An aspartate in a loop of the target, a MoaF-like domain-containing protein from Acetobacteroides, sits where both chains of the starting antibody Fv meet it. The structures and binding outcomes described here all come from computation, and none is an assay result.

Target sequence: MKVLHLLIGVVLVGTISCQQQKKGEDRIVVTSEESSDSTRVIGKRLRLTYPEYTVFESFKSDSTITWTSVNIDGEREEGSESISYFLVEDNIHFVGWITANGDVVSQVLDTKGMKVYTVVSKPSGVNKSVKRKGEVLSGTIKFLK

Starting design: VH: QVQLQQSGPELVRPGASVKMSCKASGYTSTDYFMHWVKQRPGQALEWIGMIKPSNDKVTLNQKFRGKATLNVDKSSNTAYMQLSSLTSEDSAVYYCARSSRRKKYWGQGTTLTVSS VL: DIQMTQSPASLSASVGETVTITCRASENMIIPLTWYQQKQGKSPQLLVYNIKFRQEGVPSRFSGSGSGTQFSLKINSLQPEDFGGYFCQHLFGSSNTFGGGTKLEVK

Co-folded model of the target and the binder:
Amino acid sequence: MKVLHLLIGVVLVGTISCQQQKKGEDRIVVTSEESSDSTRVIGKRLRLTYPEYTVFESFKSDSTITWTSVNIDGEREEGSESISYFLVEDNIHFVGWITANGDVVSQVLDTKGMKVYTVVSKPSGVNKSVKRKGEVLSGTIKFLK
Amino acid sequence: QVQLQQSGPELVRPGASVKMSCKASGYTSTDYFMHWVKQRPGQALEWIGMIKPSNDKVTLNQKFRGKATLNVDKSSNTAYMQLSSLTSEDSAVYYCARSSRRKKYWGQGTTLTVSS
Amino acid sequence: DIQMTQSPASLSASVGETVTITCRASENMIIPLTWYQQKQGKSPQLLVYNIKFRQEGVPSRFSGSGSGTQFSLKINSLQPEDFGGYFCQHLFGSSNTFGGGTKLEVK
Repeated sequence: MKVLHLLIGVVLVGTISCQQQKKGEDRIVVTSEESSDSTRVIGKRLRLTYPEYTVFESFKSDSTITWTSVNIDGEREEGSESISYFLVEDNIHFVGWITANGDVVSQVLDTKGMKVYTVVSKPSGVNKSVKRKGEVLSGTIKFLK
Repeated sequence: QVQLQQSGPELVRPGASVKMSCKASGYTSTDYFMHWVKQRPGQALEWIGMIKPSNDKVTLNQKFRGKATLNVDKSSNTAYMQLSSLTSEDSAVYYCARSSRRKKYWGQGTTLTVSS
Repeated sequence: DIQMTQSPASLSASVGETVTITCRASENMIIPLTWYQQKQGKSPQLLVYNIKFRQEGVPSRFSGSGSGTQFSLKINSLQPEDFGGYFCQHLFGSSNTFGGGTKLEVK
């Protein structure tokens, strides 16, 4: 009788020290979209197309993303976030984070339907009797190289 | 409803400066930019720049640096554009425009004529 | 800066026809692209923002599409009110360029 022992070693190297630099110019290079392996987002760069925003998210690890957004005025913003990541199903990724200014972001990536659903909850300001305001965004996903 | 009312036509000589206005009325947020756009007769629109009322942040098209100056008076909800060192190339209709989520509001345009 | 080449510059069509107007960017970029309608003597009106999203109140016969360097505005079954000027716009940071425009005239 032969017994095969499979040892799964996990090497976690988490160094979250520097913001991933964009090329710093006023353009984003468009590349061919990757059509393989739709079940994995970690290590990938995604384009999320919403009605009012285009957002590029780079999943550096299951705990860190970097992002760049462009709104309808052409205003660019960027950041790096510590995330909570949960694989709900093979194609359903749940991602959450809190920005420096207190916005709570909850995002679902459906990599089979190539759809994204995001709720942004903003602080209510100084009046504590007013509930937080939520904005719901839905859009499409494209994988980038 | 947001409305943008621009100042009236201007007739000026070369070398002068002109200041035109764009007054916003109705409900407005300070989180959105006011844009300025140039259109010569029979020609395409040309973006001059934008100003964000909440923090006075200005972004200009490089072509208009040194030509156009953008300001906002938040108390009167009025944006201003000054054009300096006018030449005949500056004769055009100038529009202000404001984005608000999925809507864009345009002023009626200000006609500038630079005549020797 | 990115150059936007819009074509055709002029187009004659009849009510009920389907027309397509194109804008081509000088570089492959994923950028916001907006379409406007402008009637003679009037200020522009937003039709489509961020490539494919119609502004509220814009009829469904207008549709935007494209990626990379090629972007299109399609108008199905032209109506009398659709004749006029059309412009695309690329807006990203301090880079902002309008297409040269298309005059859509009744035949």

Numbering runs sequentially along each chain and follows no antibody scheme. Binder residues are marked heavy-chain or light-chain, and all others, such as that aspartate, Asp73, are the target's. Each candidate is compared with the parent, the best design so far.

Problem: Light-chain Tyr49, in the framework, rests on Pro51, and light-chain Phe92, in CDR-L3, lies against Val70 and Arg76. What do p.Tyr49Lys and p.Phe92Asp do together?

Solution: The candidate ranks better and becomes the parent. Light-chain Lys49 forms a salt bridge with Glu52, and light-chain Asp92 with Arg76, while heavy-chain Arg102 loses its packing on Pro51 and Glu52. Matching the target's charges probably helps, though neither substitution can be credited alone.

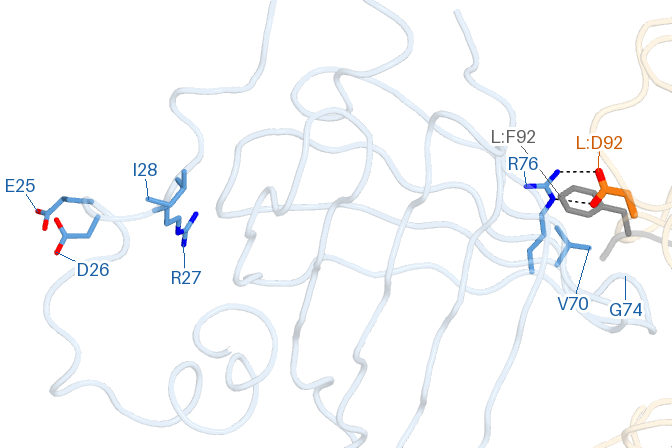
Light-chain p.Phe92Asp near Val70, Gly74 and Arg76, with the old side chain gray, the new one orange and target residues blue. Only one of the repeated predictions is pictured each time, with dashes for its possible hydrogen bonds; the text follows the consensus of the predictions, so the two can differ.

Problem: Heavy-chain Arg101, in CDR-H3, makes a salt bridge with Glu135. How does p.Arg101His fare?

Solution: Computed binding holds level, and the parent stays. The histidine finds no lasting contact, which suggests that this bridge contributes little.

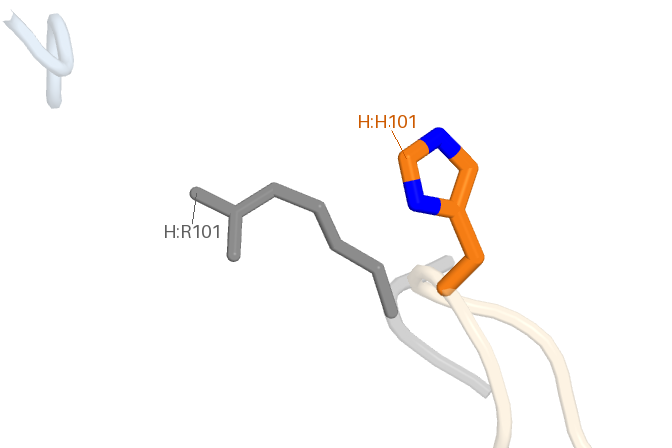
Heavy-chain p.Arg101His, with no target residue near enough to draw.

Problem: Light-chain Asn96, in CDR-L3, has no regular contact with the target. What follows from p.Asn96Gln?

Solution: The substitution is predicted to strengthen binding and is carried forward. Glutamine hydrogen-bonds to the Asp73 backbone, probably because its extra methylene lets the amide reach. Heavy-chain His35 and Met50 now pack against Asp73, although heavy-chain Ser99 and light-chain Leu91 let go of it.

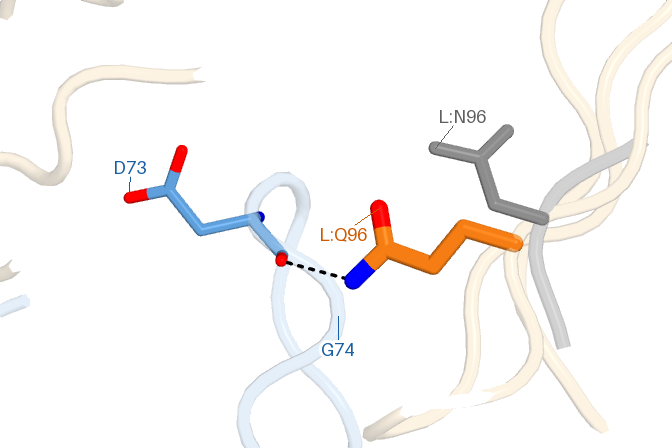
Light-chain p.Asn96Gln beside Asp73 and Gly74.

Problem: Heavy-chain Tyr32, in CDR-H1, only grazes Asp73. Does p.Tyr32Arg change the ranking?

Solution: It ranks about the same and is not kept. Arginine lies against Ile72 and forms a salt bridge with Asp73, while heavy-chain Arg101 loses its bridge to Glu135. The new charge pair may barely repay the cost of shedding water.

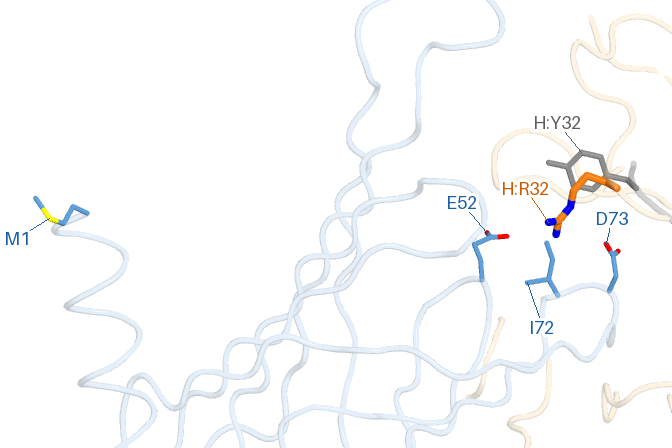
Heavy-chain p.Tyr32Arg with Glu52, Ile72 and Asp73.

Problem: Light-chain Ile30, in CDR-L1, leans on Phe56. What is the effect of p.Ile30Phe?

Solution: Predicted binding is essentially unchanged, so isoleucine stays. The ring touches both Phe56 and Arg47, but light-chain Ile31 comes off Val70. The added bulk may simply trade one contact for another.

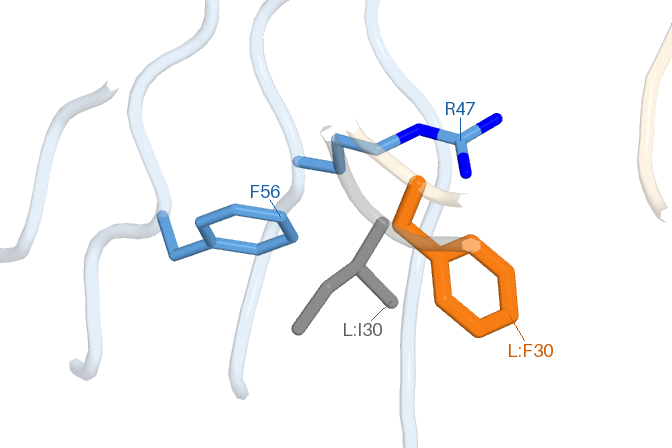
Light-chain p.Ile30Phe next to Arg47 and Phe56.

Problem: Heavy-chain Phe33, in CDR-H1, lies across Asp73 and Glu75. What happens with p.Phe33Gln?

Solution: By the model, this candidate is far less likely to bind, and it is dropped. It cannot be placed on the target with confidence. The ring probably supplies a broad, firm surface for this stretch of the target, which a flexible amide cannot replace even beside polar residues.

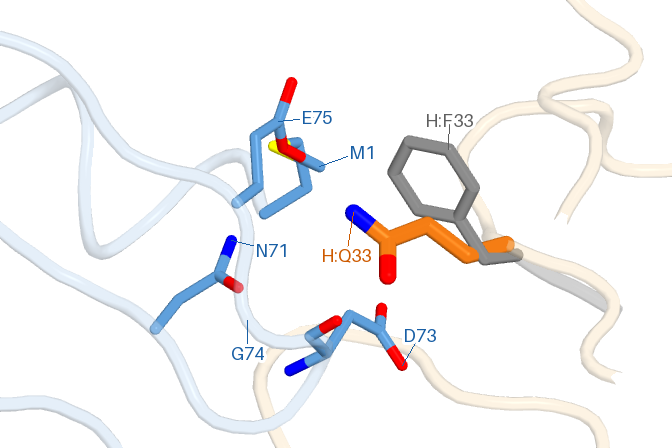
Heavy-chain p.Phe33Gln laid onto the parent's pose, near Asn71, Asp73, Gly74 and Glu75.

Problem: Light-chain Phe53, in CDR-L2, covers Thr49, Tyr50 and Pro51. How does p.Phe53Met compare?

Solution: It ranks far worse, and the parent stands. The pose shifts, leaving methionine just brushing Ile72. Heavy-chain Phe33 and His35 lose their hold on Asp73, and new contacts form with Glu75 and Glu77. Hydrophobicity alone seems insufficient here, perhaps because a flat ring fits better against proline.

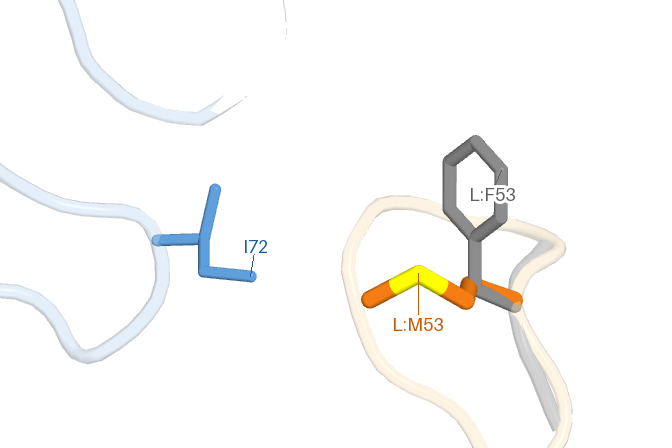
Light-chain p.Phe53Met with Ile72.

Problem: Light-chain Phe53 sits on Thr49, Tyr50 and Pro51, and light-chain Gln96 hydrogen-bonds to the Asp73 backbone. What comes of combining p.Phe53Tyr with p.Gln96Arg?

Solution: Computed binding goes down sharply, and neither is kept. Tyrosine stays on Tyr50 and Pro51 and hydrogen-bonds to the Thr49 backbone. Arginine presses against Gly74 and bonds to the backbones of Asp73 and Gly74. These contacts do not explain the drop, and the pairing hides which substitution causes it.

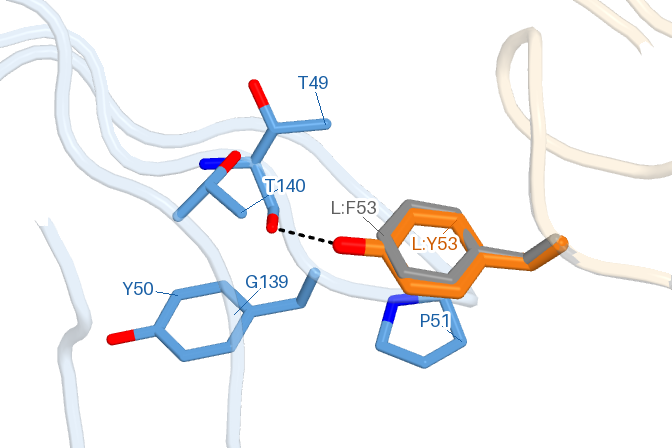
Light-chain p.Phe53Tyr with Thr49, Tyr50 and Pro51.

Problem: Light-chain Ile30 rests against Phe56. Where does p.Ile30Met rank?

Solution: It ranks alongside the parent, which is retained. Methionine touches Phe56 and Leu144, while light-chain Lys49 stops packing on Glu52. The position appears to accept hydrophobic side chains of quite different shapes.

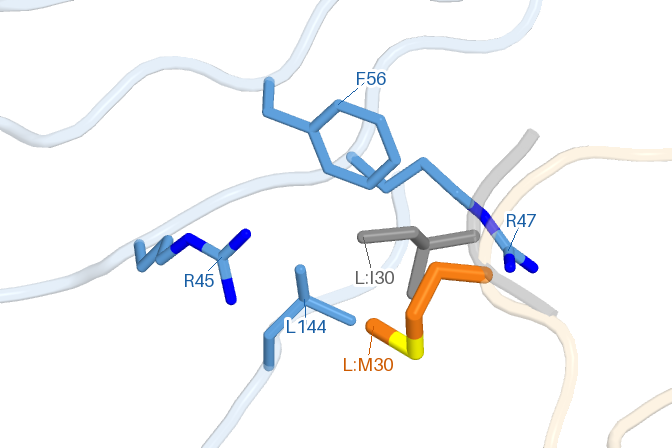
Light-chain p.Ile30Met near Phe56 and Leu144.

Problem: Heavy-chain Tyr32 makes only glancing contact with Asp73. What does p.Tyr32Thr do?

Solution: The prediction hardly moves, and tyrosine stays. The pose shifts, and threonine likewise only skims Asp73. With aromatic, charged and small side chains ranking alike, this position seems to matter little.

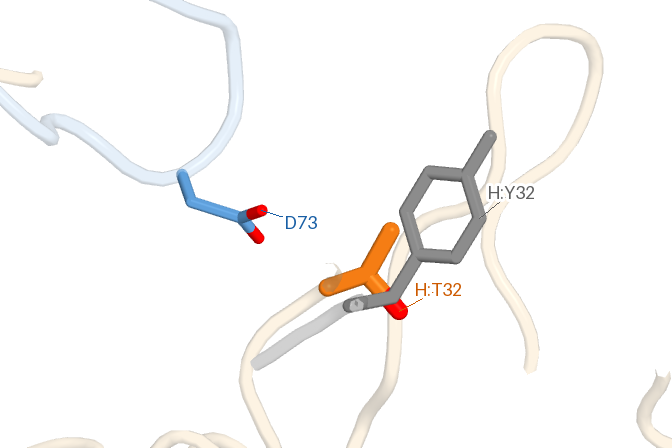
Heavy-chain p.Tyr32Thr beside Asp73.

Problem: Light-chain Gly93, in CDR-L3, shares a backbone-to-backbone hydrogen bond with Gly74. How does p.Gly93Leu turn out?

Solution: The candidate is a poorer predicted binder and is set aside. Leucine packs against Arg76 and heavy-chain Ser99 regains its bond to Asp73, but the bond to Gly74 is gone. Having no side chain probably lets glycine bring the backbones together.

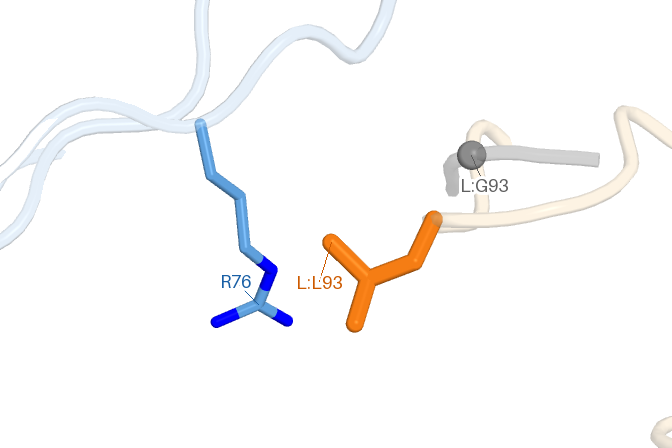
Light-chain p.Gly93Leu next to Arg76.

Problem: Light-chain Phe53 lies over Thr49, Tyr50 and Pro51. What results from p.Phe53Lys?

Solution: It is predicted to weaken binding greatly and is discarded. The antibody adopts a different pose, in which lysine has no persistent contact. As with methionine, losing the ring seems to remove an anchor.

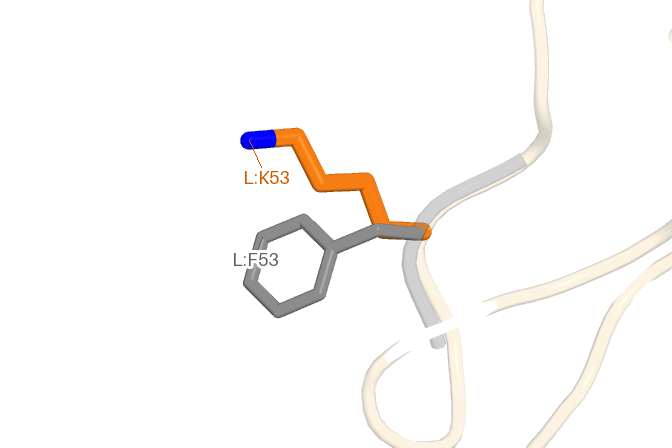
Light-chain p.Phe53Lys, with no target residue within drawing range.

Problem: Light-chain Ile31, in CDR-L1, sits against Val70. What is the outcome of p.Ile31Gly?

Solution: Computed binding goes up, and this candidate becomes the parent. Glycine only brushes Thr54 and Val70, but neighboring light-chain Pro32 now also packs on Asn71. The heavy-chain Arg101 bridge to Glu135 is lost, as is the packing of light-chain Lys49 on Glu52. Removing a branched side chain may let the loop settle more comfortably.

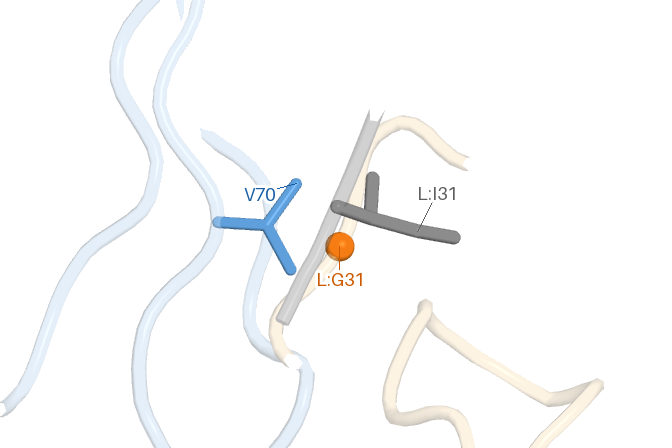
Light-chain p.Ile31Gly near Val70.

Problem: Light-chain Asn28, in CDR-L1, makes no sustained contact, while light-chain Phe53 covers Thr49, Tyr50 and Pro51. How do p.Asn28Met and p.Phe53Tyr fare together?

Solution: The candidate ranks about level with the parent and is not adopted. Methionine grazes Arg45 and Arg47, and heavy-chain Arg101 recovers its bridge to Glu135. Tyrosine keeps the ring's packing and adds a hydrogen bond to the Thr49 backbone. It therefore looks tolerable, which points to light-chain p.Gln96Arg as the cause of the earlier pair's drop, although neither was tested alone.

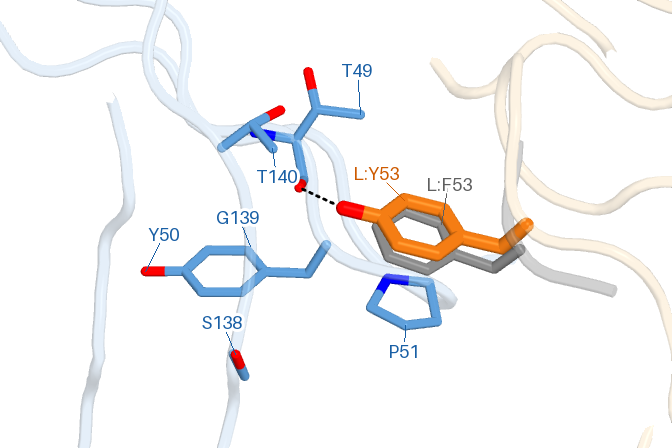
Light-chain p.Phe53Tyr against Thr49, Tyr50 and Pro51.

The best design overall carries light-chain p.Ile31Gly, p.Tyr49Lys, p.Phe92Asp and p.Asn96Gln. It ranks far better than the start, and its interface is predicted with confidence.

Final design: VH: QVQLQQSGPELVRPGASVKMSCKASGYTSTDYFMHWVKQRPGQALEWIGMIKPSNDKVTLNQKFRGKATLNVDKSSNTAYMQLSSLTSEDSAVYYCARSSRRKKYWGQGTTLTVSS VL: DIQMTQSPASLSASVGETVTITCRASENMIGPLTWYQQKQGKSPQLLVKNIKFRQEGVPSRFSGSGSGTQFSLKINSLQPEDFGGYFCQHLDGSSQTFGGGTKLEVK

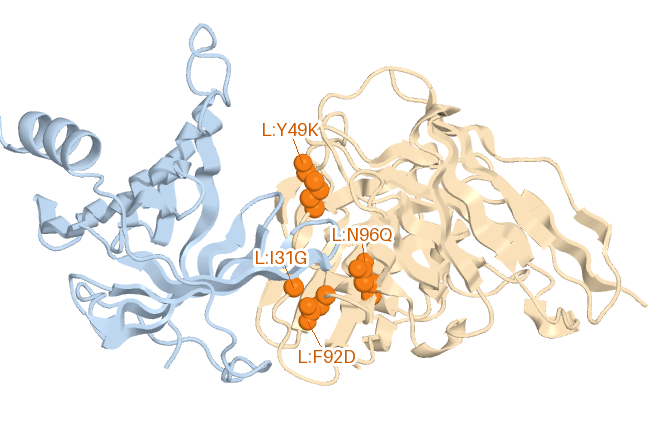
The final complex, with the target pale blue, the binder pale orange and side chains that differ from the start as orange spheres.

The predictions favor a binder with aromatic anchors: heavy-chain Phe33 across Asp73 and Glu75, and light-chain Phe53 over Thr49, Tyr50 and Pro51. They favor close hydrogen bonding to Asp73 and Gly74, supplied by heavy-chain His35, light-chain Gln96 and the backbone of light-chain Gly93. Opposite charges complete the interface, with light-chain Lys49 facing Glu52, light-chain Asp92 facing Arg76 and heavy-chain Lys52 facing Glu75. Untested light-chain Asn50 and Lys52 add hydrogen bonds to Thr54 and Thr140, respectively.

In CDR-L1, the model prefers glycine to isoleucine at light-chain position 31 and accepts varied hydrophobic side chains at light-chain position 30, against Phe56. The substitutions tried at heavy-chain positions 32 and 101 make little difference. The predictions argue against replacing either anchoring ring with a flexible chain, against bulk at light-chain position 93 and, more tentatively, against arginine at light-chain position 96.